The target was DNA primase from Arthrospira.

Target sequence: MKISPEFAARLARLKSQEKIRVLVFLQVPPSNHQRSPRLSPEQRKAEMVATQKAAESSLNQIKPILSQYNGKLLAPSPSLLGTIPVEITVAGVYVLSQSNAVKSIIEDQDIN

Starting nanobody, numbered sequentially rather than by an antibody scheme: EVQLVESGGGLVQAGGSLRLSCVASGINRDLLVMAWYRQPPGNERDWVATIFDSSTYYADSVKGRFTVSRDNAKNTLYLQMNSLEPEDTATYYCWDKVNDIWGQGTLVTVSS

This is the structural model for those sequences.
């Protein structure tokens, strides 16, 4: 499930047009050397940059959802970990959770 | 586009059971998140239950007594209500939470 049980229970009680801050983990392909701890520091940095570029492609796929559900990017581009902070309606969170471009969604850490 | 029609309400004695139905017409694949609300006479609408994917969520006042389910092939949402109490008397509404569409309501009256 792309939404934690605790966040999902909170969403279930909220009105569909209420705005909420979330951190979206964008879908990225796994690396060619899946989960290899033997990567050099230079290779790890290159993988993080490749993750960010792949996340930008996934971000472009969710932009129509953001537009439809009054979504606002809270950062200009995804992080090196493939995350993007968003403010969007509750209805928009549910729709984002169904997108193949989204790996997971968590509520803003400071509000939890 | 989407229309929701509730049925199954009526008069029932305390301790009895009813099953409400909500049939959706229109574009079938819009039923991502569905909910039941109820409005007791002279009061505001209260959240009863939500179904999202295979997960269900309930208000504390109905946990263990009410069960929400759906049949996607029939585009129908159900609310099974057991161990009914007079305070369950209300007009029950189904709600498409993503599209913000309400049904007309079905009256449930629980007599002592």
């Amino acid at each position: 499930m792309k939404i934690s049980p605790e966040f999902a229970a909170r969403l279930a009680r909220l009105k569909s047009q209420e705005k909420i801050r979330v951190l979206v983990f964008l879908q990225v392909p796994p690396s060619n050397h899946q989960r290899s701890p033997r990567l050099s520091p230079e290779q790890r940095k290159a993988e993080m940059v490749a993750t960010q570029k792949a996340a930008e492609s996934s971000l472009n796929q969710i932009k129509p959802i953001l537009s439809q559900y009054n979504g606002k990017l809270l950062a200009p581009s995804p992080s090196l970990l493939g995350t993007i902070p968003v403010e969007i309606t509750v209805a928009g969170v549910y729709v984002l959770s169904q997108s193949n471009a989204v790996k997971s969604i968590i509520e803003d850490q400071d509000i939890n | 586009e989407v229309q929701l029609v509730e049925s199954g309400g009526g008069l029932v004695q305390a301790g009895g059971s009813l099953r409400l139905s909500c049939v959706a017409s229109g574009i079938n694949r819009d039923l991502l998140v569905m909910a039941w609300y109820r409005q007791p006479p002279g009061n505001e609408r209260d959240w009863v239950a939500t179904i999202f994917d295979s997960s269900t969520y309930y208000a504390d006042s109905v946990k263990g007594r009410f069960t929400v389910s759906r049949d996607n092939a029939k585009n129908t949402l159900y609310l099974q209500m057991n161990s009914l109490e007079p305070e369950d008397t209300a007009t029950y509404y189904c709600w498409d939470k993503v599209n913000d569409i309400w049904g007309q309501g079905t009256l449930v009256t629980v007599s002592s």

Every structure and every judgment of binding described here came from computation, and none from experiment.

The first design changed the binder's Val33 to Phe, Lys97 to Val and Asp100 to Asn, which pushed predicted binding sharply downward. Lys97, in CDR3, had hydrogen-bonded to the target backbone at Leu11, Ala12 and Leu14, and through its own backbone to Ser16. Both it and Val33 had rested against target Tyr94, while Asp100 only grazed Ser16 and Gln17. A valine side chain cannot donate hydrogen bonds, but the variant could not be placed reliably, and no single substitution could be blamed.

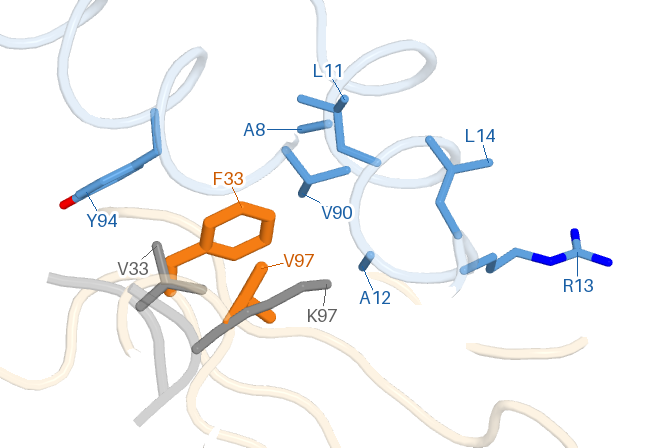
Lys97 to Val and Val33 to Phe near target Leu11, Ala12, Leu14 and Tyr94, with old side chains gray, new ones orange and target residues blue. Throughout, dashed lines are the polar contacts of just the one model drawn; a bond that most other predictions lack is treated as absent in the text.

With Val33 to Phe, Lys97 to Tyr and Val98 to Ile, modelled binding fell far short of the parent sequence, still the starting nanobody. No dependable complex emerged. Isoleucine was a modest enlargement of Val98, which had touched target Tyr69, whereas tyrosine replaced a flexible, charged hydrogen-bond donor with a bulky ring. The latter seemed the likelier problem, although Phe33 may have contributed.

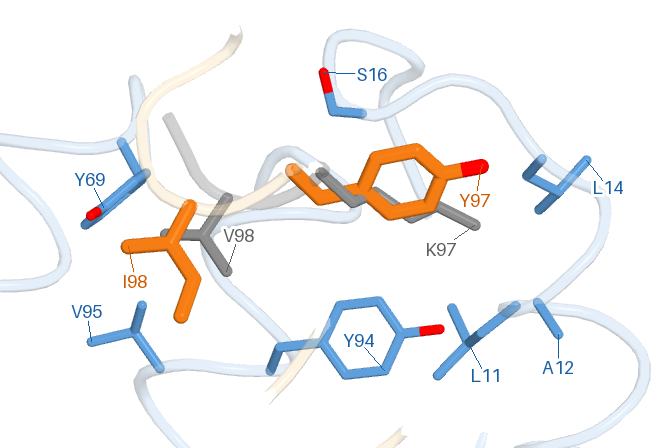
Lys97 to Tyr and Val98 to Ile, laid onto the parent's pose beside target Ala12, Leu14, Tyr69 and Tyr94.

The variant carrying only Lys97 to Pro was predicted to bind much worse. This substitution alone left the binder without a credible placement. The lysine had met the target where a helix gives way to a loop, a setting in which exposed carbonyl oxygens suit an ammonium group. Proline probably forfeited that pairing, and may also have distorted CDR3.

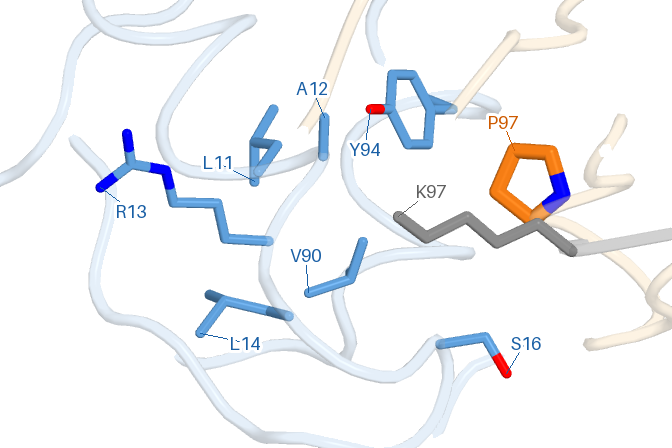
Lys97 to Pro, with target Leu11, Ala12, Leu14 and Ser16.

A design combining Tyr57 to Glu with Val98 to Leu engaged the target less strongly in the model than the parent sequence did. Glu57, in CDR2, still lay over target Ala8, Ala9 and Ala12, but their methyl groups offered nothing to complement a charge. Leu98 left target Tyr69 for Ala91 and Val95. The binder's Trp47 and Thr50 also lost their hydrogen bonds to the Ala12 backbone, suggesting that the interface had shifted.

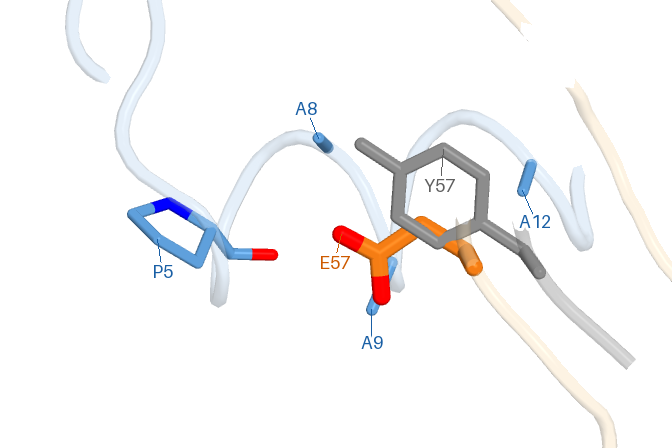
Tyr57 to Glu against target Pro5, Ala8, Ala9 and Ala12.

Leu31 to Pro with Tyr57 to Phe moved computed binding upward, and this design became the parent sequence. Phe57 covered the same target alanines as the tyrosine had, and position 31 made no steady contact before or after. A ring without a hydroxyl may have suited the nonpolar patch, or proline may have stiffened CDR1; the contacts did not distinguish these explanations.

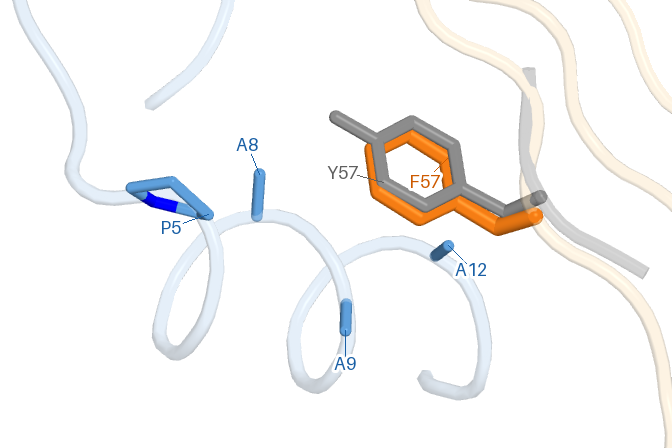
Tyr57 to Phe against target Pro5, Ala8, Ala9 and Ala12.

The design with Phe57 to Trp and Lys97 to Asp greatly underperformed the new parent sequence in predicted binding. Its position on the target was unresolved. Aspartate is short and negative, and would be expected to repel the carbonyl oxygens that lysine had engaged. The effect of the larger ring at position 57 could not be separated from this.

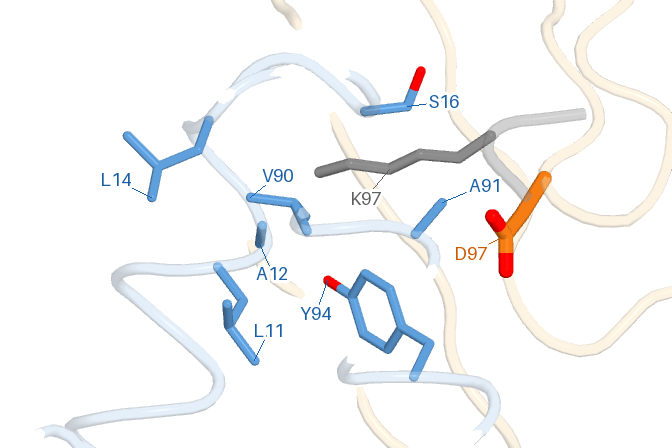
Lys97 to Asp, laid onto the parent's pose near target Leu11, Ala12, Leu14 and Ser16.

Changing Ser55 to Val, Phe57 to Ile and Val98 to Leu gave a design expected to bind worse. Position 55 stayed peripheral. Ile57 reached target Ala8 and Ala9 but no longer Ala12, and Leu98 exchanged target Tyr69 for Ala91 and Tyr94. The binder's Trp47 lost its hold on Ala12 and Arg13, so a looser fit along that helix was a plausible cause.

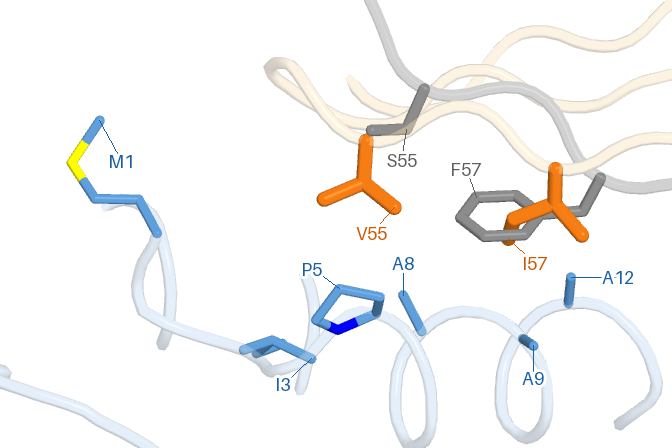
Phe57 to Ile and Ser55 to Val, with target Met1, Ala8, Ala9 and Ala12.

The Asp30 to Pro variant was computed to engage the target about as strongly as the parent sequence did. Neither residue made lasting contact from this CDR1 position, which may explain why trading a charge for a rigid ring mattered so little. The parent sequence was kept.

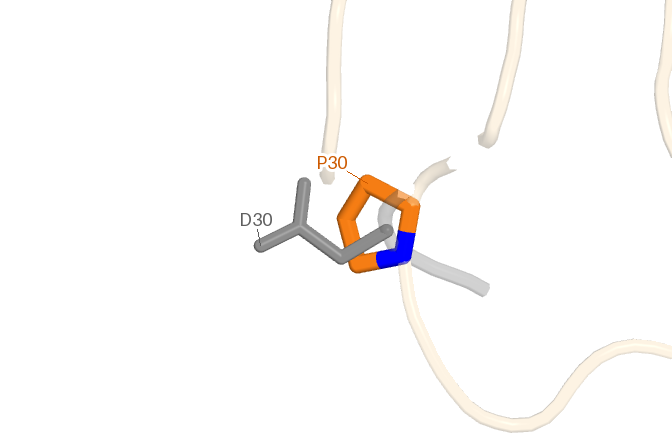
Asp30 to Pro, with no target residue close enough to be drawn.

Together, Leu32 to Thr, Val33 to Gln and Lys97 to Thr drove predicted binding steeply downward. The model found no trustworthy arrangement. Leu32 had leaned on target Tyr94, Val95 and Gln98, with Val33 also against Tyr94. The design thus made a hydrophobic contact surface more polar while installing at position 97 a side chain probably too short to reach the target backbone.

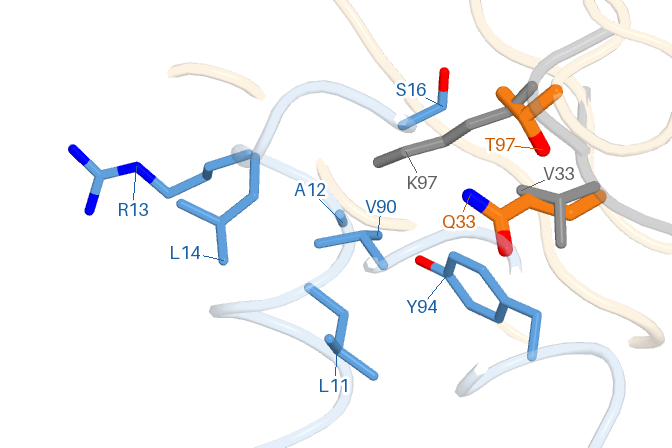
Lys97 to Thr and Val33 to Gln, laid onto the parent's pose beside target Leu11, Ala12, Leu14 and Tyr94.

The Phe52 to Tyr variant underperformed the parent sequence in modelled binding. The CDR2 ring stayed against target Tyr94, reached Met1 and Ile3, and gained a hydrogen bond to Ser97, while the binder's Leu32 lost target Val95. The added contacts did not account for the decline. Possibly the new bond failed to repay the cost of stripping water from the hydroxyl.

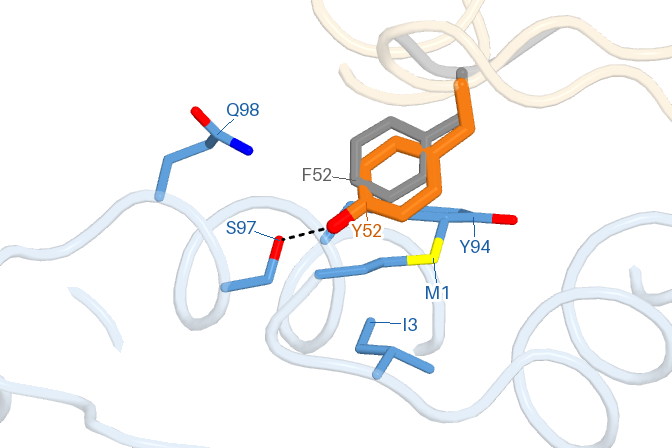
Phe52 to Tyr among target Met1, Ile3, Tyr94 and Ser97.

The Trp95 to Thr variant was predicted to bind better, and became the parent sequence. The binder's tryptophan had lain against target Lys15 and Ser16, whereas threonine made no persistent contact. The binder's Asp100 now settled against Gln17, and Lys97 kept its bonds to Leu11, Ala12 and Leu14 while drawing away from Ser16 and Tyr94. Removing the bulky indole may have let CDR3 fit the target loop more comfortably.

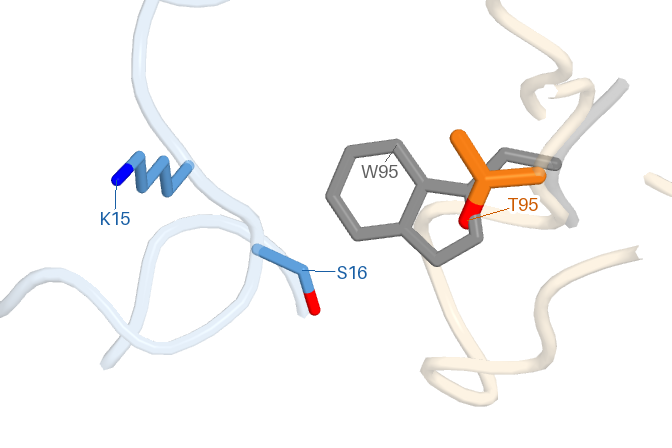
Trp95 to Thr beside target Lys15 and Ser16.

With Leu32 to Met, Lys97 to His and Val98 to Met, the binder engaged the target far less strongly in the model than the parent sequence did. Both methionines broadened their contacts, but His97 kept the backbone hydrogen bond only to target Leu14. The binder's Trp47 and Thr50 lost their bonds to target Ala12, although its Tyr37 gained one. Histidine, shorter and largely neutral, seemed a poor stand-in for lysine.

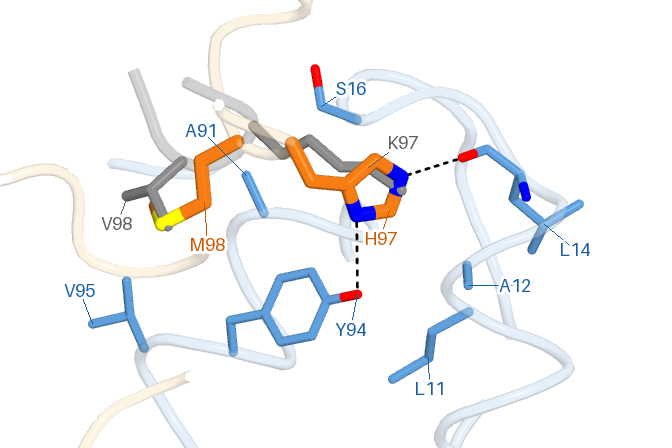
Lys97 to His and Val98 to Met, with target Ala12, Leu14, Ser16, Ala91 and Tyr94.

Phe52 to Ser, Phe57 to Thr and Val98 to Thr sent expected binding a long way down. No well-defined complex was obtained. The original side chains had covered target Tyr94, the alanine patch and Tyr69, respectively. Small hydroxyl-bearing replacements presumably removed too much hydrophobic surface at once, and retaining Lys97 did not compensate.

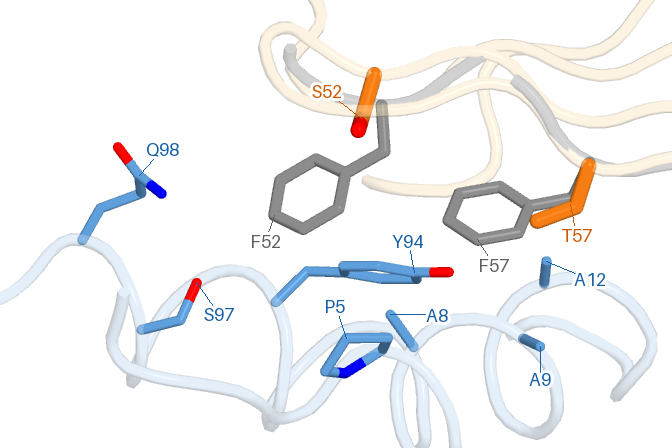
Phe57 to Thr and Phe52 to Ser, laid onto the parent's pose near target Ala8, Ala9, Ala12 and Tyr94.

The design with Asp30 to Pro, Asp53 to Asn and Asn99 to Arg outperformed the parent sequence in predicted binding and replaced it. Contacts explained little: Asn53 merely brushed target Gln98, and Pro30 and Arg99 had no steady partner. Each substitution made the binder's net charge more positive, so a longer-range electrostatic effect was possible. Since Asp30 to Pro alone had been neutral earlier, the gain may have depended on the others.

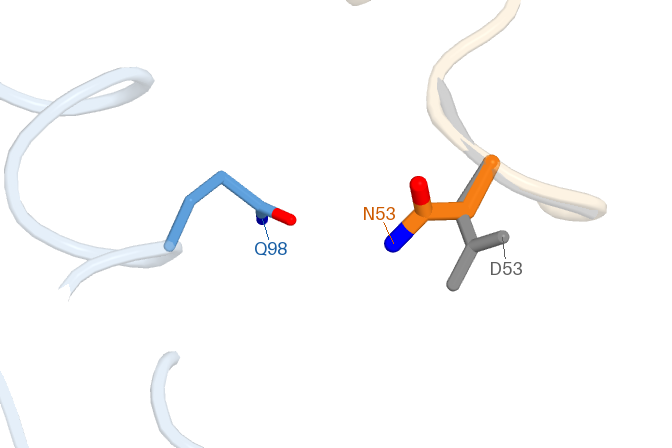
Asp53 to Asn beside target Gln98.

The variant with Leu32 to Phe, Phe52 to Arg and Phe57 to Met was computed to bind much worse. Phe32 and Arg52 kept their predecessors' partners, but Met57 lost target Ala9, and the binder's Val98 parted from target Tyr69 and Val95. New bonds from the binder's Tyr37 to the Arg13 and Leu14 backbone did not offset the changes. Flexible chains may have covered these surfaces less well than the rings they replaced.

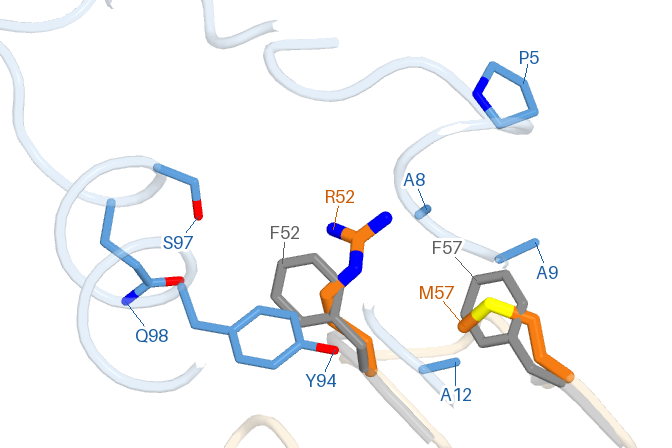
Phe57 to Met and Phe52 to Arg, with target Ala8, Ala9, Ala12 and Tyr94.

A design pairing Phe57 to Val with Val98 to Leu was predicted to engage the target far less strongly than the parent sequence did. Val57 no longer reached target Ala8, and Leu98 again abandoned Tyr69, lying instead against Ala91, Tyr94 and Val95. Valine was probably too small to span the alanine patch, but Leu98 only ever appeared alongside a change at position 57, so their effects remained entangled.

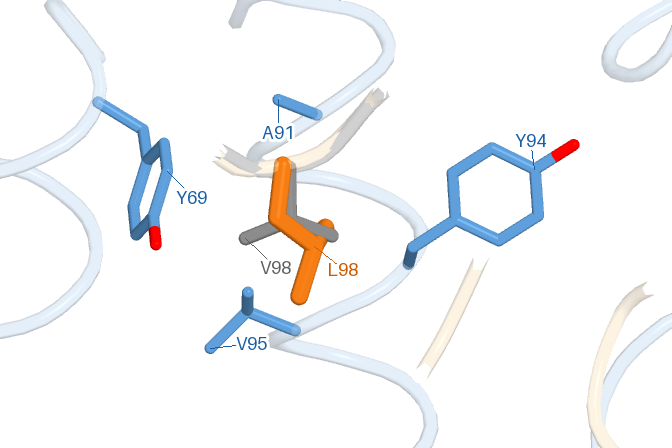
Val98 to Leu among target Tyr69, Ala91, Tyr94 and Val95.

Val33 to Trp with Phe52 to Asp pushed modelled binding downward. Trp33 contacted target Tyr94 and Gln98, but the binder's Leu32 lost those same partners, and Asp52 made no stable contact. The indole appeared to displace its neighbor, while the carboxylate gave up the aromatic contact with Tyr94.

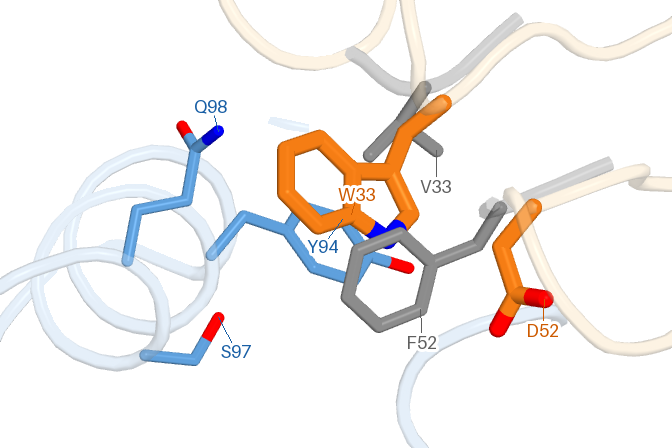
Val33 to Trp and Phe52 to Asp near target Tyr94, Ser97 and Gln98.

The design with Leu32 to Tyr and Asn53 to Ser fell below the parent sequence in predicted binding. Tyr32 remained against target Tyr94 and Gln98 and added a hydrogen bond to the Tyr94 backbone, while Ser53 lost the glancing contact with Gln98. These contacts offered no clear reason for the decline.

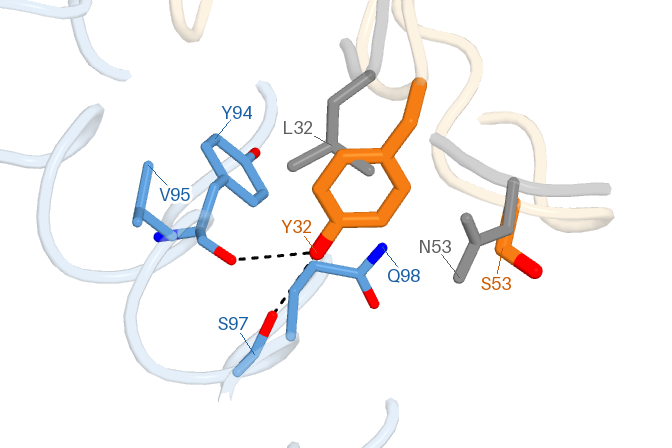
Leu32 to Tyr and Asn53 to Ser, with target Tyr94, Val95 and Gln98.

The best design overall carried Asp30 to Pro, Leu31 to Pro, Asp53 to Asn, Tyr57 to Phe, Trp95 to Thr and Asn99 to Arg. It was predicted to bind far better than the starting nanobody, through a confidently modelled interface.

Final sequence: EVQLVESGGGLVQAGGSLRLSCVASGINRPPLVMAWYRQPPGNERDWVATIFNSSTFYADSVKGRFTVSRDNAKNTLYLQMNSLEPEDTATYYCTDKVRDIWGQGTLVTVSS

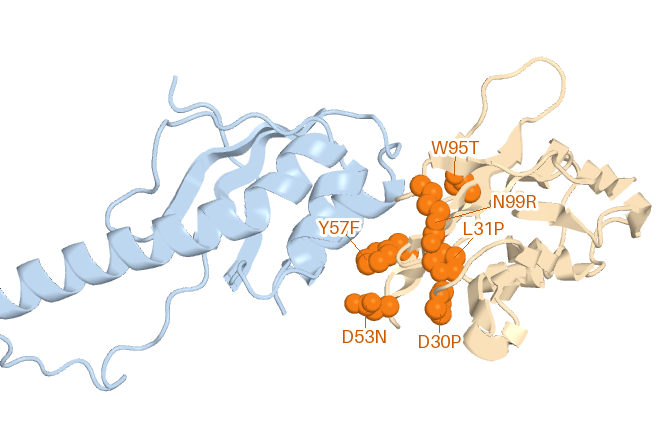
The final complex, with the target pale blue, the binder pale orange and the side chains that differ from the start as orange spheres.

Above all, the predictions favored lysine at binder position 97, donating hydrogen bonds to the target backbone at Leu11, Ala12 and Leu14; every design that replaced it fared far worse. In the final model, framework Trp47 and Thr50 also bonded to the Ala12 backbone, while the binder's Tyr37 lay against target Lys15 and its Asp100 bonded to Ser16 and Gln17.

Around this polar anchor, the predictions favored nonpolar side chains: Phe57 across target Ala8, Ala9 and Ala12; Leu32, Val33 and Phe52 around target Tyr94; and Val98 against target Tyr69. They disfavored designs with charged or small polar residues at these positions, or without a ring at 57, although most of that evidence came from combined substitutions. Extra hydrogen bonds from tyrosine at 32 or 52 brought no predicted benefit. The computed gains came with that core preserved, with threonine in place of the bulky Trp95, and in designs that also altered loop positions at the edge of the interface.